Designing an antibody against arsenate reductase

The binder, an antibody Fv, covers a mostly helical surface of arsenate reductase, where a patch of hydrophobic side chains lies among acidic and basic ones. All structures and outcomes described here come from computer prediction, and none from experiment.

Target sequence: MKLKVLFVCTHNSARSQMAEAFLNALYGERFEAFSAGTHPGTLNPYVVRAMKEIGIDLSNNKTKSVTEFKGKRFDYVVTVCDQAKEECPYFPGALQYIHKGFEDPSTFTGSDEEIMERVRKLRDEIEQWVMETFRKI

Starting design: VH: EVQLQESGPGLAKPSQTLSLTCSVTGSSIDAGDQNWIRKFPGNKLEYMGYIVYDGLIRYNPSLKSQISITRDTSKNHYYLQLNSVTTEDTATYYCARLDDRDLVFEVWGTGTTVTVSS VL: DIVLTQSPASLPVSLGQRATISCRASKSVTSSEDSWLHWYQQKPGQPPKPLIYLASNLASGVPARFSGSGSGTDFTLNIHPVEEEDAATYYCQHYSFLRLTFGGGTKLEIK

Computed backbone of the complex, before any changes:
Amino acid sequence: MKLKVLFVCTHNSARSQMAEAFLNALYGERFEAFSAGTHPGTLNPYVVRAMKEIGIDLSNNKTKSVTEFKGKRFDYVVTVCDQAKEECPYFPGALQYIHKGFEDPSTFTGSDEEIMERVRKLRDEIEQWVMETFRKI
Amino acid sequence: EVQLQESGPGLAKPSQTLSLTCSVTGSSIDAGDQNWIRKFPGNKLEYMGYIVYDGLIRYNPSLKSQISITRDTSKNHYYLQLNSVTTEDTATYYCARLDDRDLVFEVWGTGTTVTVSS
Amino acid sequence: DIVLTQSPASLPVSLGQRATISCRASKSVTSSEDSWLHWYQQKPGQPPKPLIYLASNLASGVPARFSGSGSGTDFTLNIHPVEEEDAATYYCQHYSFLRLTFGGGTKLEIK
Repeated sequence: MKLKVLFVCTHNSARSQMAEAFLNALYGERFEAFSAGTHPGTLNPYVVRAMKEIGIDLSNNKTKSVTEFKGKRFDYVVTVCDQAKEECPYFPGALQYIHKGFEDPSTFTGSDEEIMERVRKLRDEIEQWVMETFRKI
Repeated sequence: EVQLQESGPGLAKPSQTLSLTCSVTGSSIDAGDQNWIRKFPGNKLEYMGYIVYDGLIRYNPSLKSQISITRDTSKNHYYLQLNSVTTEDTATYYCARLDDRDLVFEVWGTGTTVTVSS
Repeated sequence: DIVLTQSPASLPVSLGQRATISCRASKSVTSSEDSWLHWYQQKPGQPPKPLIYLASNLASGVPARFSGSGSGTDFTLNIHPVEEEDAATYYCQHYSFLRLTFGGGTKLEIK
């Protein structure tokens, strides 16, 4: 039986989408990952592009509100930004709440390539964190 | 106990499409990953690509114009196609599965050798 | 884009001696807690089998005369004492960024 994990950020446009995709791709035999936002926005096109570079196509993903998961049970709830940590609703029955803040890629500025380099670094940080954290669980 | 077994044509001619099958027993492929790796005659290993349970596919960028990985969950098979082969595609082809914690290739098939020659 | 460079390519060694195999990564494969580098042994006519995972952990059934060490970019596989059954090719392997790369291999031969 797979453990259910909800990743939460503010807009569900970048960090939580990447974390969801990595957990499902790396550890999908043990985990089923979902993601949501406290204030859902639009998929970040730099994130879609960076994930496609490593073979994960997010282009058809939808951003979702945490309220769509109301009444559903998760074994782990993971907040990936500080705002989401404060705003994430309580999910009764979770075994653990985990927090790991990642930089907000919507704040990245510069040329197209400068933004992509920062997004690639963020992508790689999230992957490594998912690998280390969920290997042990 | 999960077991993997590759099968293929043994011989192929340049410019043909190479088609290989990985048969899985002891586990349903609905829940697992599958990877293709090949060993060249000089003993060099090359990772080729994978497919996971939800159909997500990733290819080695050096092969992306040639390679196709698919599956048939009703037959519990994975497939590899390699288009427009040359003699440089002569290799032993393995399917393999990652461990679910440490991401090490723990389960391998016995391999199938394909020689590409005129 | 991580390149793994193994040395030596061929390693003749006498029974009972120590064999040392090096793997160097083009950039660090060590995160805050784990080094994502694995070692495999492959004997002729067989598929590779895991030997060491995450730089230093012995895989199931592997004798204690095998050991792995290193961090960052530099990793070592040691075999001491070398036994006749250890004649094989050894590969290091990295998994990161959904990219998998193998080292070029080291063929261990018993003199």

Binder residues are marked VH (heavy chain) or VL (light chain) and numbered sequentially along each chain, not by an antibody scheme. Unmarked residues belong to the target. Each mutant is made from, and compared with, the working design, meaning the best so far.

1. What does VH D100→Y/L103→N, in CDR-H3, do to the starting design? Result: predicted binding is greatly reduced. Originally VH D100 lies against R30 with a backbone hydrogen bond, and VH L103 packs against Y27 and M131. The mutant cannot be placed reliably on the target, so its contacts are unknown and neither swap can be blamed alone.

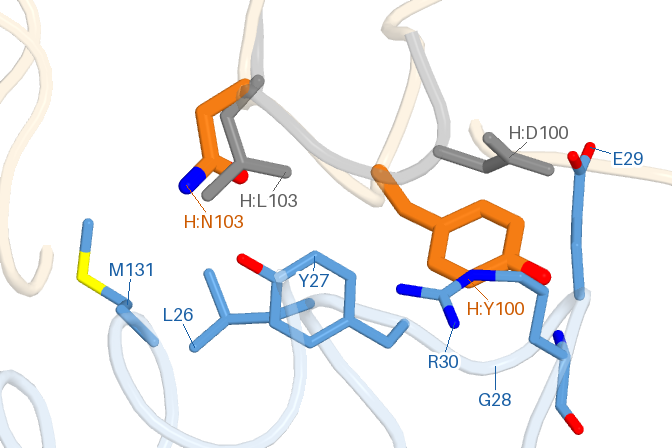
VH D100→Y/L103→N overlaid on the earlier pose near Y27, R30 and M131, with old side chains gray, new ones orange and target residues blue. Throughout, dashed lines are the polar contacts of just the one model drawn; the text counts only contacts that most of the models share.

2. What follows from reversing a CDR-H1 charge with VH D33→K? Result: predicted binding is improved. The aspartate sits near E29, another negative charge. Lysine forms a salt bridge with E29, rests against L26 and hydrogen-bonds to the L26 backbone. Turning repulsion into attraction probably explains the gain. This mutant becomes the working design.

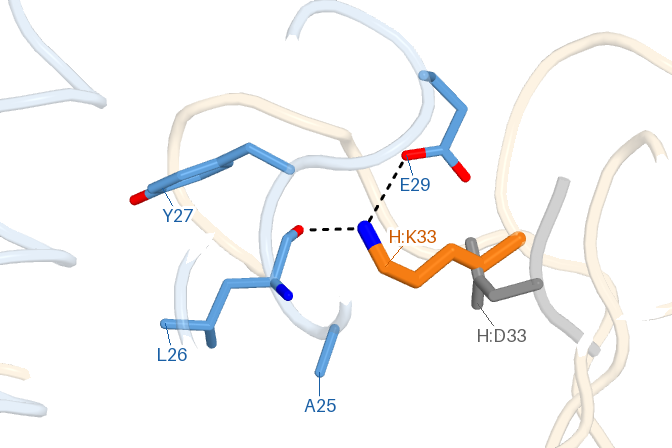
VH D33→K beside target A25, L26, Y27 and E29.

3. How does VH L103→V, in CDR-H3, fare? Result: the mutant is predicted to bind far worse. Leucine contacts Y27 in the working design, while the valine version finds no dependable binding position. Valine is also hydrophobic but is shorter and branches nearer the backbone, which suggests that reach and shape matter here.

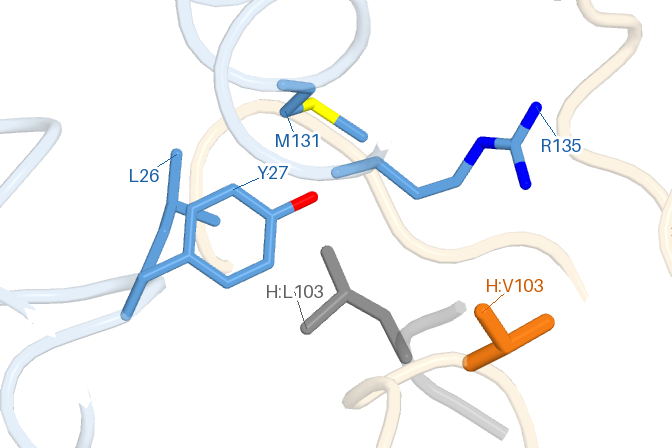
VH L103→V overlaid on the earlier pose near L26, Y27, M131 and R135.

4. What about the same exchange in CDR-L2, VL L54→V? Result: predicted binding is essentially unchanged. Either side chain lies against R135. Elsewhere VL F97 gains packing while VH K33 loses its bonds to E29. The swap is not kept.

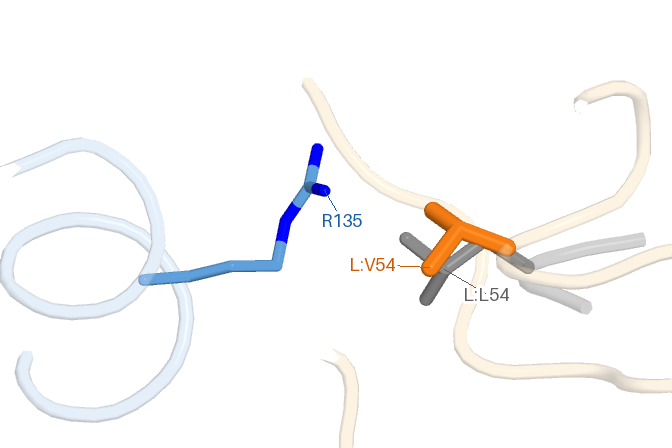
VL L54→V beside target R135.

5. How does CDR-L3 respond to VL Y95→F/F97→L? Result: this mutant is predicted to bind better. Without its hydroxyl, VL residue 95 keeps L26 and adds M131. VL residue 97 shifts its packing from I54, D124 and E127 to F22 and L26, retaining its backbone hydrogen bond to E127. VL R99 also gains a salt bridge with D124. A closer match between hydrophobic surfaces may be responsible, though the swaps' effects cannot be separated. Both enter the working design.

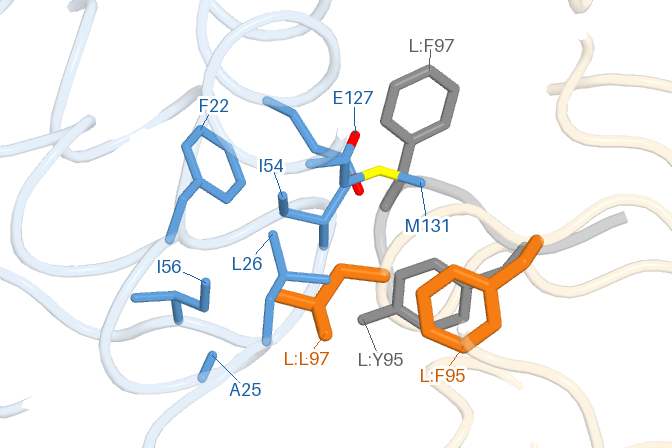
VL Y95→F/F97→L among target F22, L26, I54, E127 and M131.

6. What happens with VL D34→E/S96→R, in CDR-L1 and CDR-L3? Result: predicted binding stays about the same. The glutamate preserves the salt bridge to R135 and avoids the like charge of E132. Where serine only grazes E127, arginine pairs with it and contacts Q128. However, VH L103 and VL F95 lose M131, possibly offsetting these gains. Neither swap is kept.

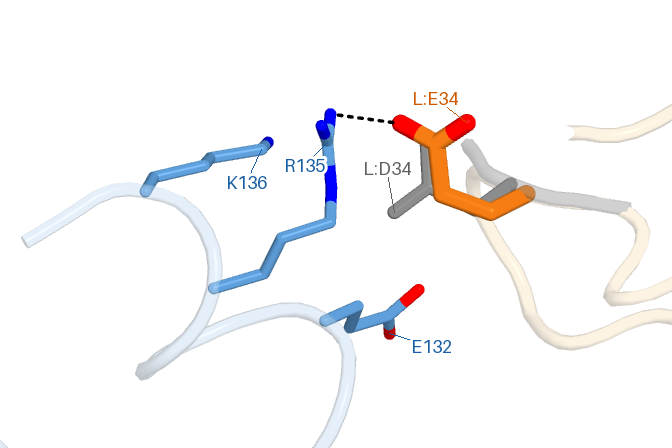
VL D34→E near target E132, R135 and K136.

7. What does VL S96→R do alone? Result: predicted binding is again about unchanged. The salt bridge to E127 and the contact with Q128 reappear, but VH L103 loses M131 and VL L97 loses F22. The arginine seems to trade one set of contacts for another, and the serine stays.

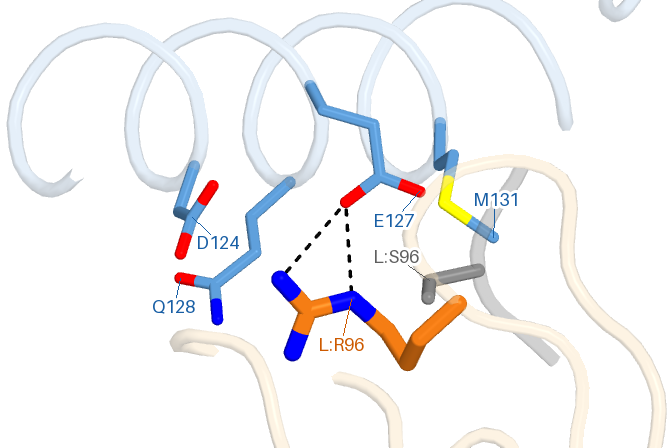
VL S96→R with target D124, E127, Q128 and M131.

8. What is the effect of VH R101→Y, in CDR-H3? Result: predicted binding is reduced. Despite sitting near the positive R30, arginine hydrogen-bonds to the backbone of R135 and I137 and makes a backbone hydrogen bond with Y27. Tyrosine merely leans on R30. The lost bonds probably outweigh any relief from repulsion, and arginine is retained.

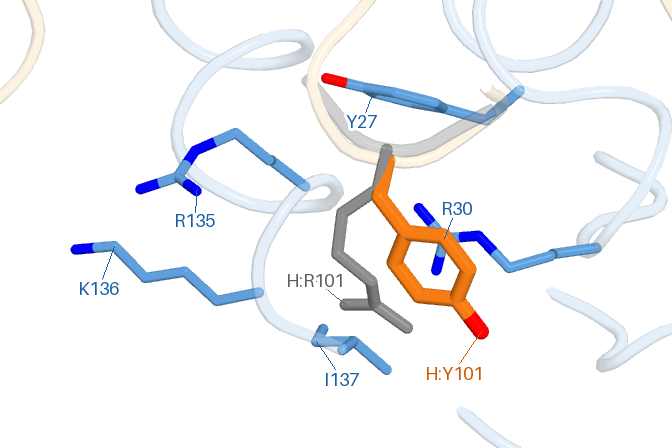
VH R101→Y near target Y27, R30, R135 and I137.

9. How do VH L103→G and VL R99→E, one in each CDR3, act together? Result: the mutant is predicted to bind much worse. Glycine has no side chain to lay against Y27 and M131, and glutamate cannot replace arginine's salt bridge to D124. Neither new residue holds a consistent contact, and VH R101 loses its bond to I137. Either swap could be costly, and both are dropped.

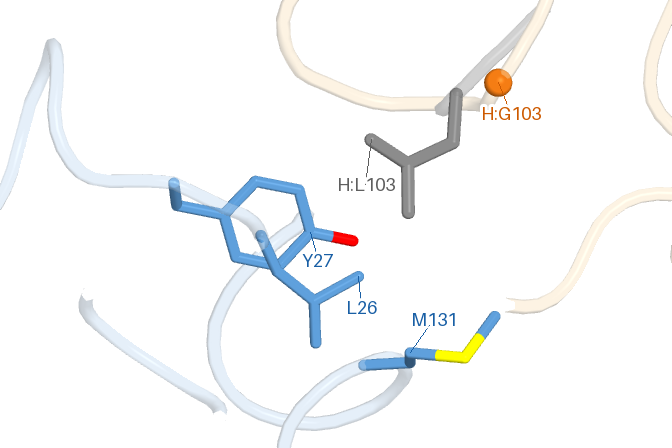
VH L103→G beside target L26, Y27 and M131.

10. Does VH G32→S, in CDR-H1, alter the prediction? Result: predicted binding is practically unchanged. Glycine hardly meets E29, whereas serine makes a backbone hydrogen bond with it. Such a bond may gain little over bonding to water. The working design keeps glycine.

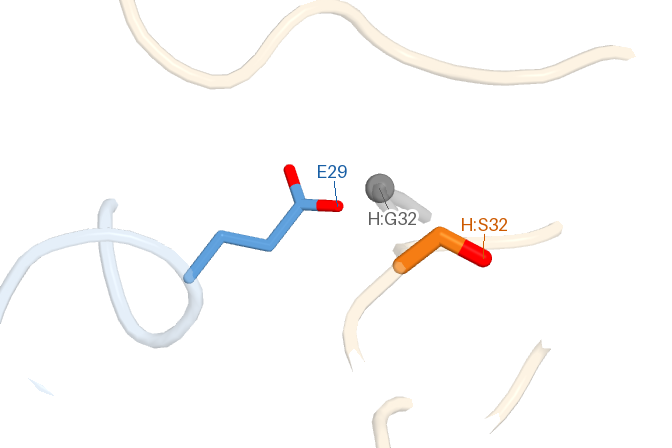
VH G32→S next to target E29.

11. What does VL D34→E do by itself? Result: the mutant is predicted to bind about equally well. Both acids form a salt bridge with R135. The longer one avoids E132, but that repulsion appears to cost little, and the swap is left out.

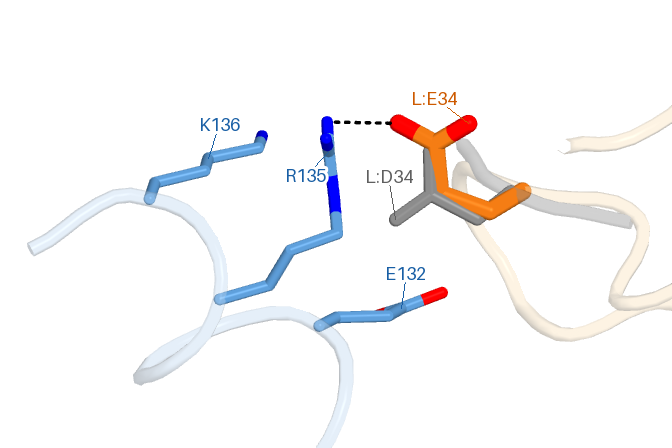
VL D34→E with target E132, R135 and K136.

12. And an aromatic ring there, VL D34→Y? Result: predicted binding remains roughly level. Tyrosine replaces the salt bridge with a hydrogen bond to R135 and lies along E132, R135 and K136, while VL F95 and VL L97 lose hydrophobic contacts. A negative charge seems optional here, though the aspartate stays.

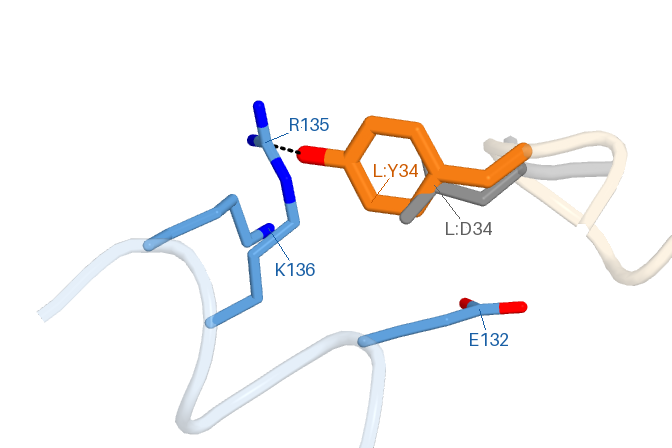
VL D34→Y beside target E132, R135 and K136.

13. What comes of VL E33→Y/S96→Y, in CDR-L1 and CDR-L3? Result: predicted binding is reduced. VL Y33 still contacts E132 but lacks the glutamate's salt bridge to K136, and VL Y96 adds a hydrogen bond to D124. Elsewhere VL S32 loses its bond to E132, VH L103 loses M131 and VL L97 loses F22. Any of these losses could contribute, and neither swap is carried forward.

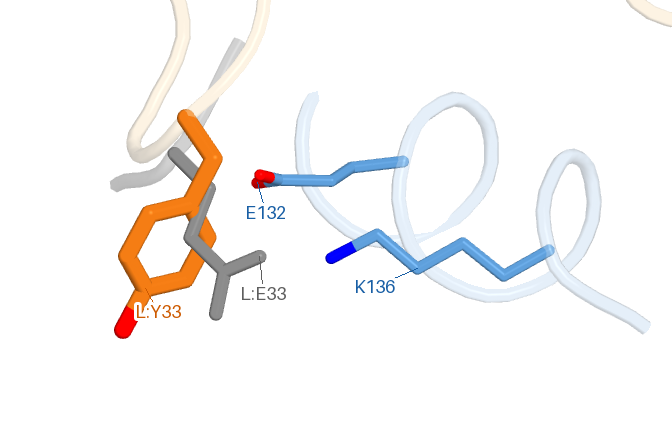
VL E33→Y near target E132 and K136.

14. How does VL D34→E/W36→F, pairing CDR-L1 with a framework position, perform? Result: there is no clear change in predicted binding. The glutamate forms salt bridges with both R135 and K136. Phenylalanine covers M131 and R135 as tryptophan does and adds E132, so a smaller ring appears adequate in this pairing. The working design stands.

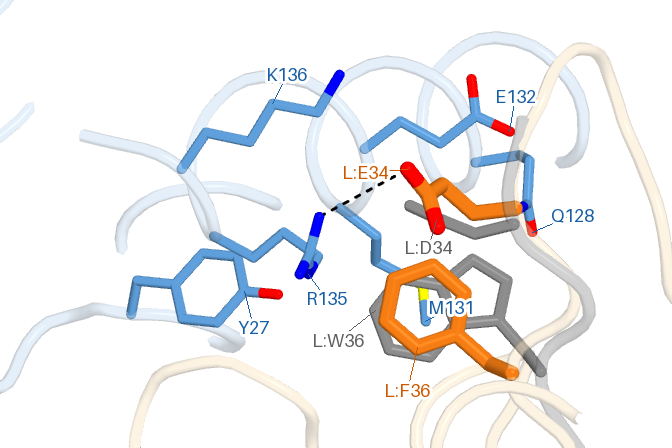
VL D34→E/W36→F among target M131, E132, R135 and K136.

15. What if CDR-L3 takes VL F95→M? Result: predicted binding is about unchanged. The ring packs against L26 and M131, whereas methionine only brushes M131. The contacts do not explain why this costs so little. Phenylalanine is retained.

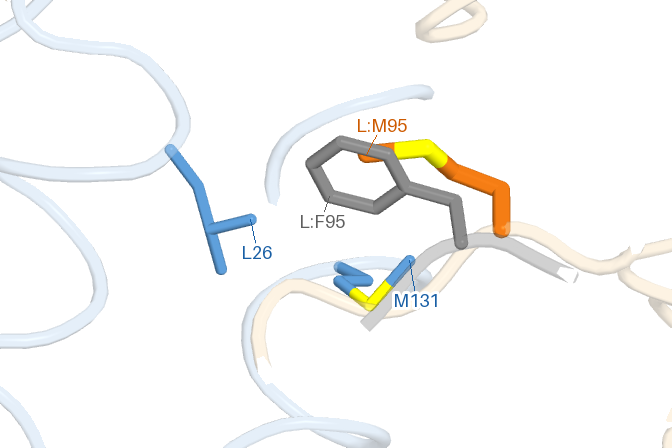
VL F95→M beside target L26 and M131.

16. Where does VL S96→R/L97→V, in the same loop, lead? Result: the mutant is predicted to bind much as before. Arginine touches Q128, this time without a salt bridge to E127. Valine keeps the backbone hydrogen bond to E127 but meets I54 and D124 instead of F22 and L26. VL L98 picks up F22, perhaps compensating, while VL R99 loses its salt bridge. Neither swap is adopted.

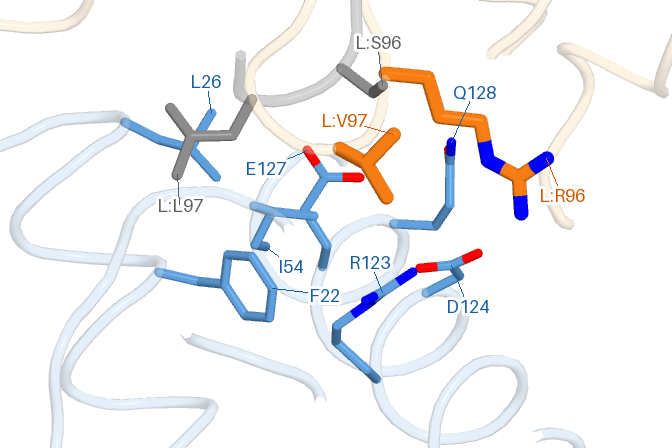
VL S96→R/L97→V among target F22, L26, I54, D124, E127 and Q128.

17. What is the outcome of VH K33→N in CDR-H1 with VL L97→V in CDR-L3? Result: this mutant is predicted to bind worse. Asparagine hydrogen-bonds to E29 but gives up lysine's salt bridge and its hold on L26. Valine here preserves the contacts with F22, L26 and E127. Losing lysine is therefore the likelier cause, although the pair cannot prove it. Both swaps are discarded.

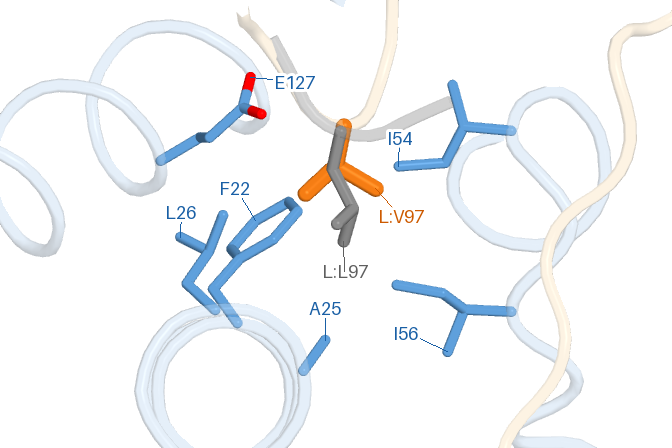
VL L97→V near target F22, L26, I54 and E127.

The best design overall is mutant 5, which carries VH D33→K and VL Y95→F/F97→L. It is predicted to bind far better than the starting design, with a confidently modelled interface.

Final design: VH: EVQLQESGPGLAKPSQTLSLTCSVTGSSIDAGKQNWIRKFPGNKLEYMGYIVYDGLIRYNPSLKSQISITRDTSKNHYYLQLNSVTTEDTATYYCARLDDRDLVFEVWGTGTTVTVSS VL: DIVLTQSPASLPVSLGQRATISCRASKSVTSSEDSWLHWYQQKPGQPPKPLIYLASNLASGVPARFSGSGSGTDFTLNIHPVEEEDAATYYCQHFSLLRLTFGGGTKLEIK

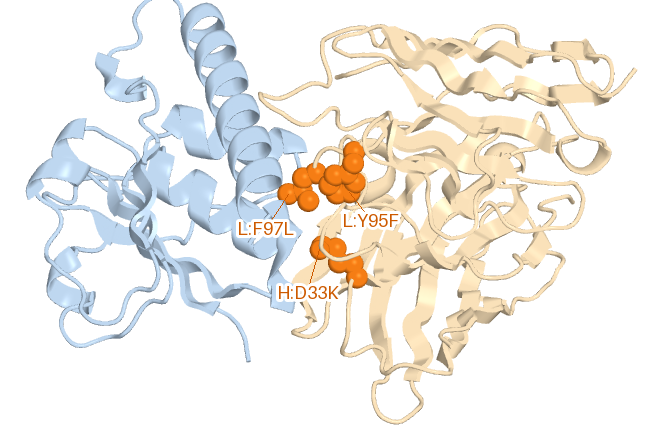
The whole final complex, with the target pale blue, the binder pale orange and the side chains that differ from the start as orange spheres.

On this target, the predictions favor hydrophobic cover for F22, L26, Y27 and M131, supplied by leucine at VH 103, the pair VL F95 and VL L97, and an aromatic ring at VL 36. Around that patch they favor polar partners: lysine at VH 33 for E29, and arginine at VH 101 for the backbone of R135 and I137. The best design also pairs VH D102 with R135, VL E33 with K136 and VL R99 with D124, though none of these is tested alone.

VH 32 and VL 34, 54, 95 and 96 each accept at least one alternative with little predicted effect, so an added contact need not bring a gain. The predictions argue against shortening VH L103, placing an acid beside E29, exchanging VH R101 for tyrosine, or putting tyrosines at VL 33 and 96 together.